The target was a dinitrogenase iron-molybdenum cofactor biosynthesis domain-containing protein from Bacteroidia.

Target sequence: MIIAIAANKNNLKALVDPHFGKCNWFCLYDTETHQNSFIENPASQNQENAGCDAAELLLVENISMAVAGRFGSKVVDVFRKNNIQMVIPEIQQTLSEIINHIK

Starting nanobody, numbered sequentially along the chain: QVQLVESGGGSVQAGGSLRLSCAASGKTSSIFRMGWFRQAPGKEREGVAALYTRLQYAYYADSVKGRFTVSLDNAKNTVYLQMNSLKPEDTALYYCAAWTFEFLSGGRPRIEVYWGQGTQVTVSA

Here is the predicted structure of the unmutated complex.
């Protein structure tokens, strides 16, 4: 499965971004291959619709799970409809800590 | 490169209905959102309704909720706006818009918007 992790930077030492949709990067982690990659979020500067625009991008990437500090209510509704699991870490964690926990 | 062609505009009395169509052609697989804007004389262009193609989520301006319905025929790459219970204040030039994800050399995605030429809707009292 493909997991998207919101991040402000394109490296694994970055912290999970507190805001889905406005983050600068998504880390895409493949749980089957154990590979990760980064995609820049084109919606990060949007005044409106940033969350749903980012959600559409991630559906193109075939994600099954998204990790961020917060999800807007519209994003929660559309991800539930599309069977995308949402995870909010209880404590502040790096991308590498999230990935290591999933392994 | 996406081309948009609107149709279905016209004149109708208040309380009537019209159905607008917008056919997309060209690089349509990159479209992730389609929608409708309108501009009345002397006013700024405003959003009316839009639909996310993969999320299957539609949203509307407050002034048209319950009266207008946006829908998509994926096979024809055509978005529709069903306008019911029309009011004189709905009189405007209606534009179709499509948003695409564009990938630059080096893999950086960006969002582009494409516009149709517009179709006139006139609602008389």
């Amino acid at each position: 499965m493909i997991i998207a992790i919101a991040a402000n930077k394109n490296n694994l030492k970055a912290l999970v971004d507190p805001h889905f949709g406005k983050c600068n990067w998504f880390c895409l982690y493949d749980t089957e291959t154990h590979q990760n990659s980064f995609i820049e979020n084109p919606a990060s500067q949007n005044q409106e619709n940033a969350g749903c625009d980012a959600a559409e991008l991630l559906l193109v990437e075939n994600i099954s799970m998204a990790v961020a500090g917060r999800f807007g209510s519209k994003v929660v509704d559309v991800f539930r409809k599309n069977n995308i699991q949402m995870v909010i870490p209880e404590i502040q964690q790096t991308l590498s800590e999230i990935i290591n926990h999933i392994k | 490169q996406v081309q948009l062609v609107e149709s279905g505009g016209g004149s109708v009395q208040a309380g009537g209905s019209l159905r607008l169509s917008c056919a997309a052609s060209g690089k349509t697989s990159s479209i992730f959102r389609m929608g409708w804007f309108r501009q009345a004389p002397g006013k700024e262009r405003e959003g009316v309704a839009a639909l996310y193609t993969r999320l299957q989520y539609a949203y509307y301006a407050d002034s048209v909720k319950g009266r207008f319905t946006v829908s998509l025929d994926n096979a024809k790459n055509t978005v529709y706006l069903q306008m019911n219970s029309l009011k004189p204040e709905d009189t405007a030039l209606y534009y179709c818009a499509a948003w695409t994800f564009e990938f630059l050399s080096g893999g950086r995605p960006r969002i582009e918007v494409y516009w149709g030429q517009g179709t006139q809707v006139t609602v008389s009292a």

All structures and binding outcomes here came from computation, not experiment.

## Mutant 1

The F32M/R54Y/Y59F/R108K mutant's predicted affinity sank below that of the starting design, which remained the incumbent. Binder Met32 still packed against target Asp53 and Glu56, binder Tyr54 kept the arginine's contacts, and Phe59 stayed peripheral. In CDR3, however, Lys108 lost the salt bridge to target Glu40, perhaps because lysine is shorter than arginine. Packing against target Asn49 and Cys52 also thinned.

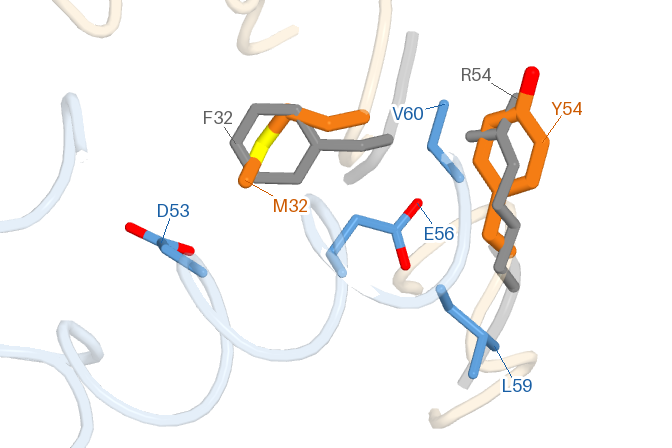
R54Y/F32M beside target Asp53, Glu56, Leu59 and Val60, with old side chains gray, new ones orange and target residues blue. Dashes in these pictures mark polar contacts in a single prediction; a bond that most other predictions lack is treated as absent in the text.

## Mutant 2

The computed binding verdict on R33Q/L55Y/Y57L/Y59V was far worse. No reliable pose emerged, leaving only the old contacts as clues. Binder Arg33 had formed a salt bridge with target Asp53, which neutral glutamine cannot do. Binder Leu55 and Tyr57 had covered target Cys52 and Val78, a fit that reshaping both may have spoiled.

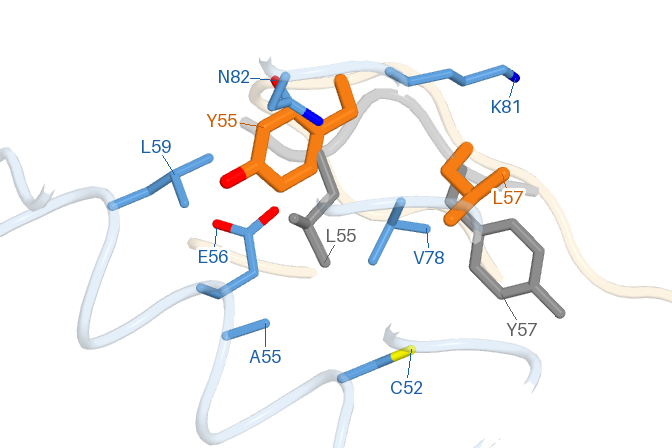
L55Y/Y57L laid onto the earlier pose, near target Cys52, Leu59 and Val78.

## Mutant 3

With R33K/R110I, the nanobody was predicted to bind better than the incumbent, and both edits were carried forward. Binder Lys33 kept the salt bridge to target Asp53, while binder Tyr59 took over the packing against target Asn49. Ile110 in CDR3 only grazed target Pro42, as arginine had. The rearrangement around Asn49 may have helped, but neither edit was tested alone.

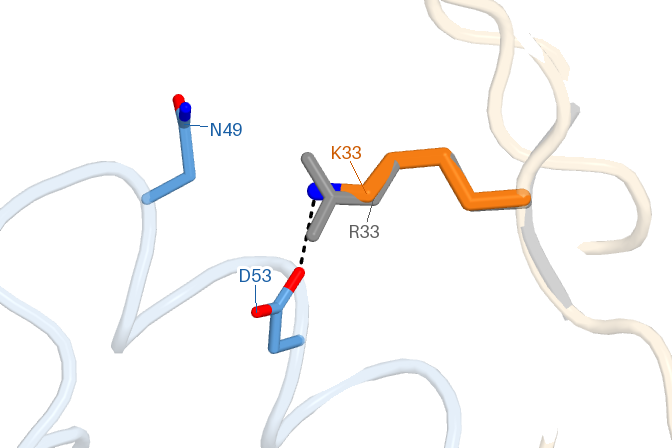
R33K beside target Asn49 and Asp53.

## Mutant 4

Y59F/F101Y left predicted affinity greatly diminished versus the incumbent. Lacking a hydroxyl, binder Phe59 lost a hydrogen bond to target Asn49. Binder Tyr101 kept its packing against target Pro42, Glu56 and Leu57 and added a hydrogen bond to the Asp53 backbone, which may not have repaid the cost of burying a polar group. Binder Tyr57 also slipped off target Cys52.

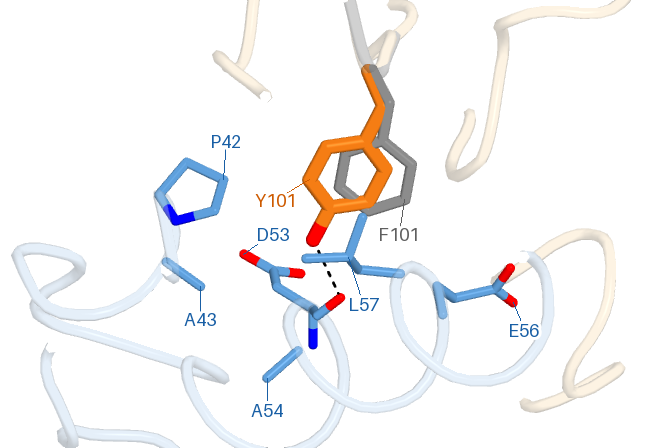
F101Y among target Pro42, Asp53, Glu56 and Leu57.

## Mutant 5

The modelled affinity of F32W/Y57D/F103Y/I111L fell far below the incumbent's. Binder Asp57 traded packing against target Cys52, Lys74 and Val78 for a salt bridge to Lys81. Binder Leu111 drew back from target Pro42 and Ala43, and CDR2 lost two backbone hydrogen bonds to target Glu56. These losses apparently prevailed, although binder Trp32 kept its partners and Tyr103 hydrogen-bonded to target Glu61.

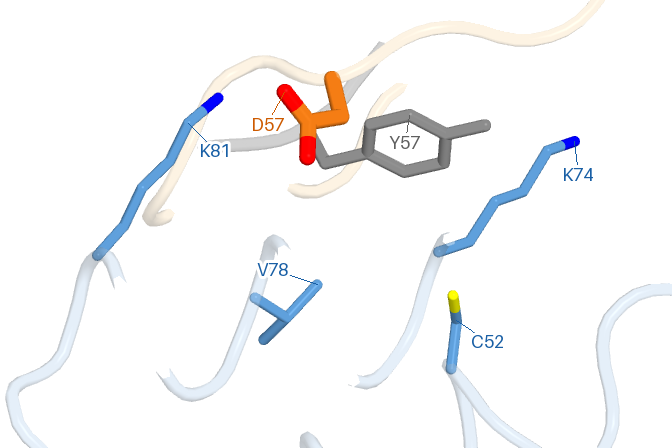
Y57D beside target Cys52, Lys74, Val78 and Lys81.

## Mutant 6

For T53I/P109V, the computed verdict was improved binding, making this the new incumbent. Unlike proline, valine has a backbone NH to donate, and binder Val109 formed a backbone hydrogen bond to target Glu40. Binder Gly107 also bonded to that strand residue's backbone. Anchoring CDR3 this way plausibly outweighed some lost packing nearby. Binder Ile53 retained its backbone bond to target Glu56.

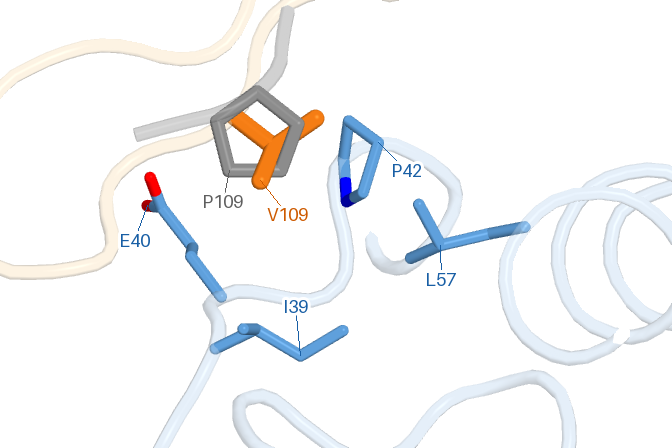
P109V beside target Ile39, Glu40, Pro42 and Leu57.

## Mutant 7

With F32Y/L55H/Y57S/F101L, the design ranked far below the incumbent in predicted binding. Binder Leu55 had nestled among target Cys52, Ala55, Glu56, Leu59 and Val78, whereas histidine packed only against Val78 and hydrogen-bonded to Glu56. Binder Ser57 hardly reached the target, and Leu101 held only target Leu57. A new hydrogen bond from binder Tyr32 to target Asp53 seemed poor compensation for so much hydrophobic contact.

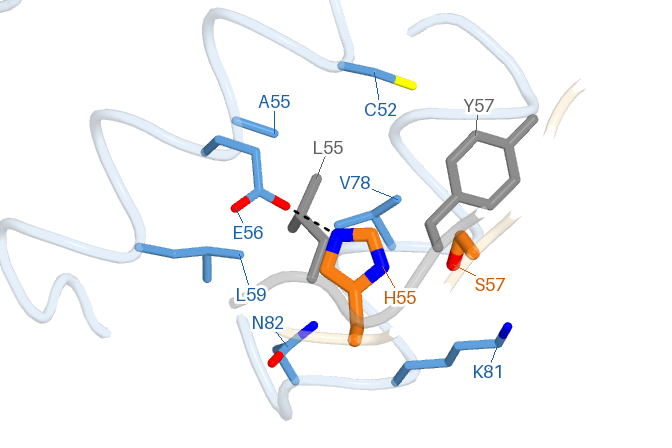
L55H/Y57S near target Cys52, Glu56, Val78 and Lys81.

## Mutant 8

K33R/F101M sharply reduced the expected affinity. Binder Arg33 preserved the salt bridge to target Asp53. Binder Phe101, however, had spanned target Pro42, Glu56, Leu57 and Val60, and methionine reached only Leu57. Binder Val109 also lost its bond to target Glu40. A flexible chain was probably no substitute for the broad ring.

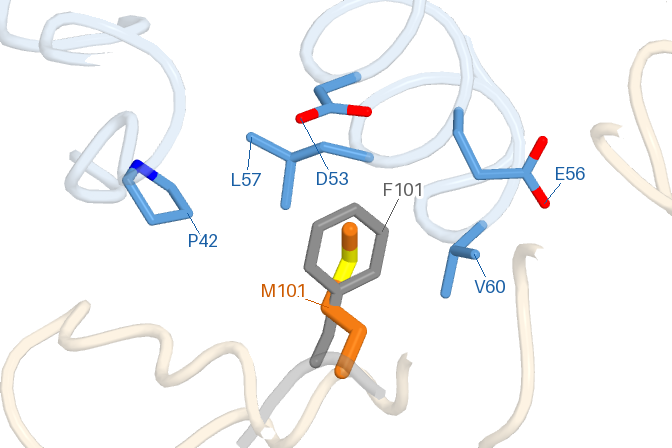
F101M among target Pro42, Glu56, Leu57 and Val60.

## Mutant 9

The I110R/V113E mutant's predicted affinity dropped below the incumbent's. Binder position 110 lost its faint touch on target Pro42, and position 113 had no steady contact before or after. The nanobody nevertheless adopted a different pose, and the contacts did not explain the result.

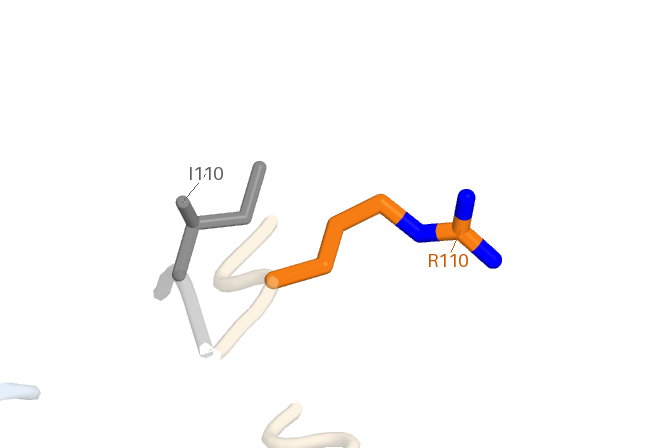
I110R, with the old binder laid onto the new pose and no target residue near enough to draw.

## Mutant 10

The verdict on F32N/L55Q/F101W/G107H was much weaker predicted binding. No dependable complex was obtained. Polar amides replaced binder Phe32 and Leu55, which had both packed against the target helix bearing Glu56, while positions 101 and 107 grew bulkier. Either lost hydrophobic contact or crowding could have been responsible.

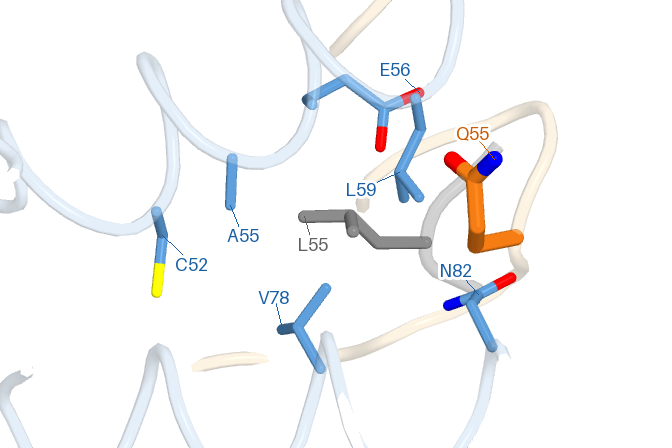
L55Q with target Cys52, Ala55, Leu59 and Val78.

## Mutant 11

With F32H/F103L, modelled binding ranked far below the incumbent's. The pose changed, with binder His32 hydrogen-bonding to target Glu56 where phenylalanine had lain against Asp53 and Glu56. Binder Leu103 lost the former ring's contacts with target Leu57 and Val60. One or both phenyl rings may have helped orient the nanobody.

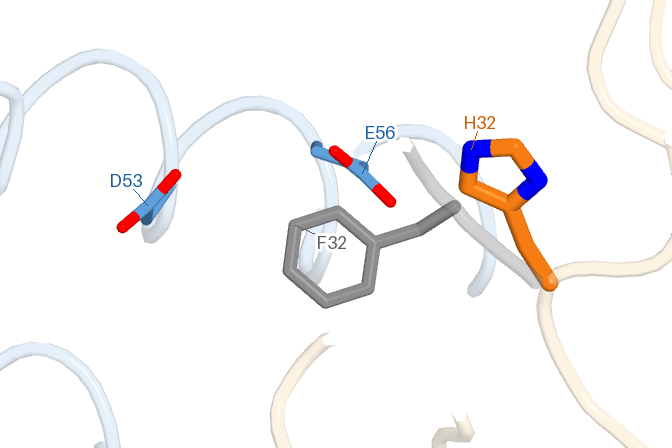
F32H beside target Asp53 and Glu56.

## Mutant 12

R54D/V109I left computed affinity greatly diminished. Binder Asp54 gave up packing against target Leu59 and Val60 and placed a negative charge beside Glu56, where repulsion was likely. Binder Ile109 gained packing against target Ile39 and Leu57 but lost the backbone bond to Glu40, so both edits may have carried a cost.

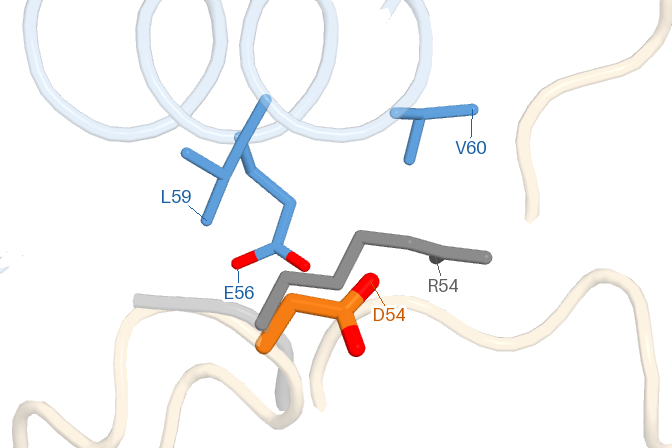
R54D beside target Glu56, Leu59 and Val60.

## Mutant 13

The predicted affinity of Y52L/F101K/G106L/G107Y sank far below the incumbent's. The binder could not be placed with confidence. Its Tyr52 had hydrogen-bonded to target Asp53, which leucine's side chain cannot do, and Lys101 brought charge to a largely nonpolar site. Enlarging both glycines may also have strained CDR3 where it met target Glu40.

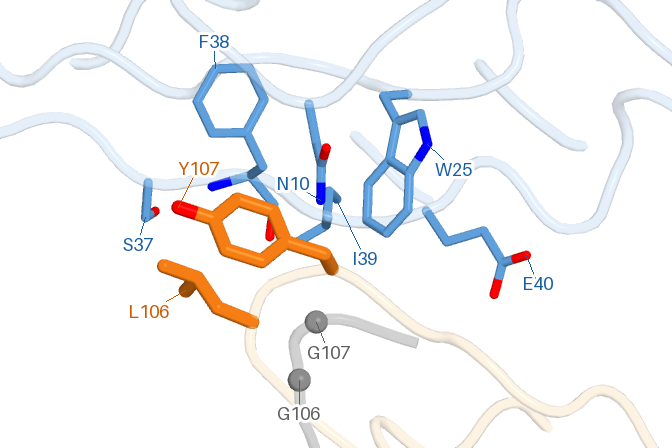
G107Y/G106L laid onto the earlier pose, near target Trp25, Phe38, Ile39 and Glu40.

## Mutant 14

The computed binding verdict for F32L/L55P/F101L/G106Y was far worse. Without a trustworthy pose, the cause stayed uncertain. Binder Leu55 had made a backbone hydrogen bond to target Glu56, which proline, lacking an NH, would probably break. The binder also lost two rings that had packed against that same glutamate.

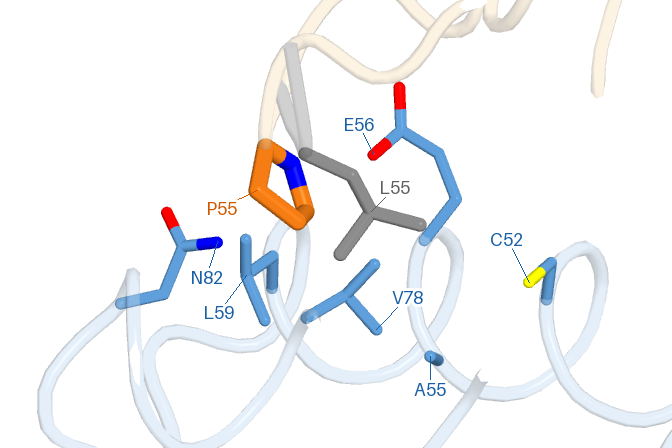
L55P laid onto the earlier pose, near target Cys52, Glu56 and Val78.

## Mutant 15

With F32K/I111M, the nanobody ranked far below the incumbent in expected affinity. It docked differently, with binder Lys32 forming a salt bridge to target Glu56 and binder Met111 meeting target Val60 and Asn62 instead of Pro42. The new charge pair apparently could not make up for the original fit.

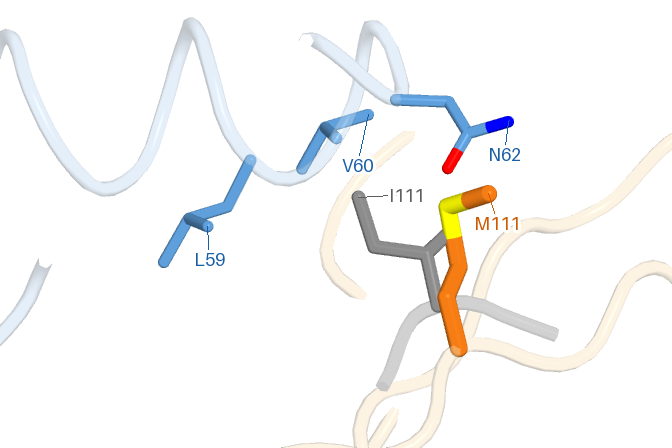
I111M, with the old binder laid onto the new pose, near target Leu59, Val60 and Asn62.

## Mutant 16

K33R/F103Y roughly retained the incumbent's predicted affinity and was not carried forward. Binder Arg33 kept the salt bridge to target Asp53, though binder Tyr59 stopped packing against target Asn49. Binder Tyr103 exchanged contact with target Leu57 and Val60 for a hydrogen bond to Glu61. This tolerance of K33R pointed to F101M as the main liability in mutant 8.

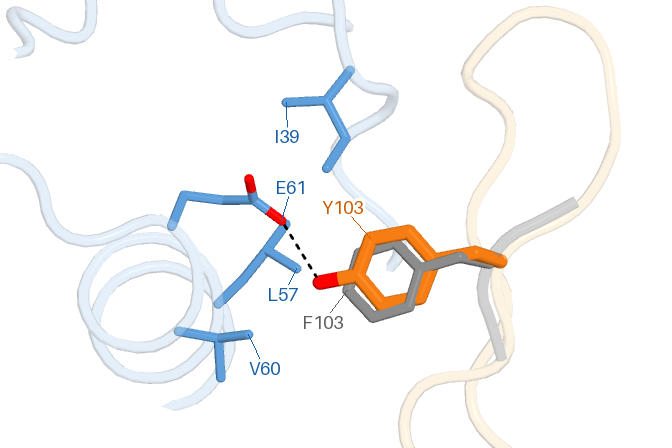
F103Y beside target Leu57, Val60 and Glu61.

## Mutant 17

The R54Q/L55I/Y57F/I111G mutant's modelled affinity fell far below the incumbent's. No convincing pose was found. Three edits reshaped the CDR2 surface that had covered target Cys52, Glu56, Leu59 and Val78, where even isoleucine's different branching might fit poorly. The fourth removed the side chain that had rested on target Pro42.

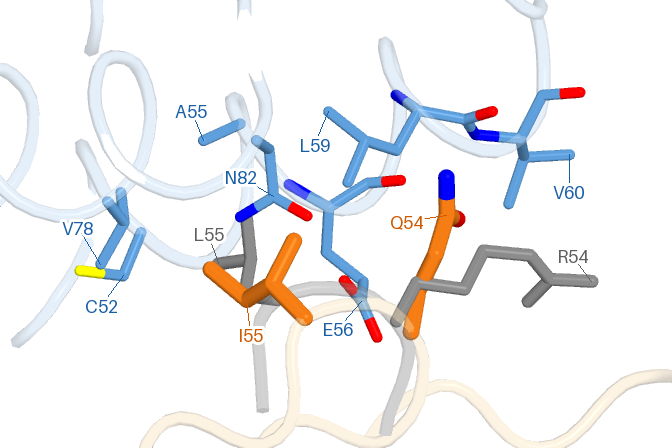
L55I/R54Q laid onto the earlier pose, near target Glu56, Leu59, Val60 and Val78.

## Mutant 18

For R54M/Q56E/F103R/I110R, the verdict was improved predicted binding, and all four edits were kept. Binder Met54 preserved the contacts with target Glu56, Leu59 and Val60, suggesting that arginine's charge had been dispensable there. Binder Arg103 traded hydrophobic packing for a salt bridge to target Glu61, and the binder's own Glu56 gained a backbone hydrogen bond to target Lys81. These gains may have outweighed the bond lost between binder Ile53 and target Glu56. Binder Arg110 stayed peripheral, making V113E the likelier liability in mutant 9.

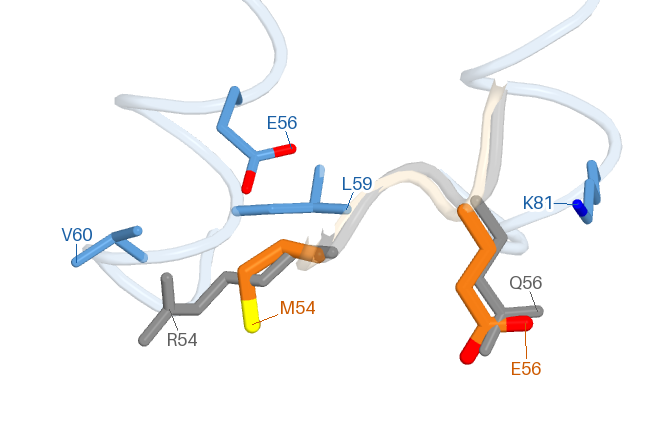
R54M/Q56E beside target Glu56, Leu59, Val60 and Lys81.

## What the predictions favored

Mutant 18 was the best design overall, with a confidently modelled interface and predicted binding far better than the start's. It carried R33K/T53I/R54M/Q56E/F103R/P109V, position 110 having returned to arginine.

Final sequence: QVQLVESGGGSVQAGGSLRLSCAASGKTSSIFKMGWFRQAPGKEREGVAALYIMLEYAYYADSVKGRFTVSLDNAKNTVYLQMNSLKPEDTALYYCAAWTFERLSGGRVRIEVYWGQGTQVTVSA

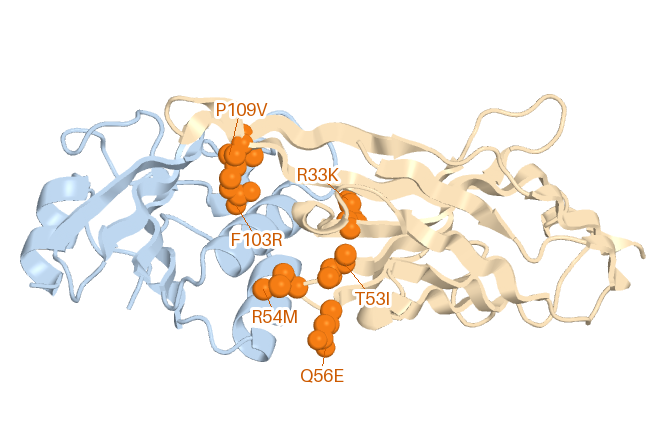
The final complex, with the target pale blue, the binder pale orange and side chains that differ from the start as orange spheres.

The predictions favored close hydrophobic packing around the target helix running from Cys52 to Glu61. Binder Phe32, Tyr52, Leu55, Tyr57 and Phe101 supplied this core, and every mutant that altered it fared worse, although edits always came in groups. Binder position 54 suited a long side chain, such as methionine or arginine, that could reach target Leu59 and Val60.

Around the core, the preferred designs offered lysine or arginine at binder position 33 for target Asp53, tyrosine at 59 for target Asn49, and arginine at 103 for target Glu61. Binder Gly107 and Val109 allowed backbone bonds to target Glu40, while binder Ile111 covered target Pro42.

The changes to avoid were smaller or more polar core residues, proline at binder position 55, an acid at 54, and probably bulk at 106 and 107. In these models, a new hydrogen bond or salt bridge did not rescue a design that had given up core packing.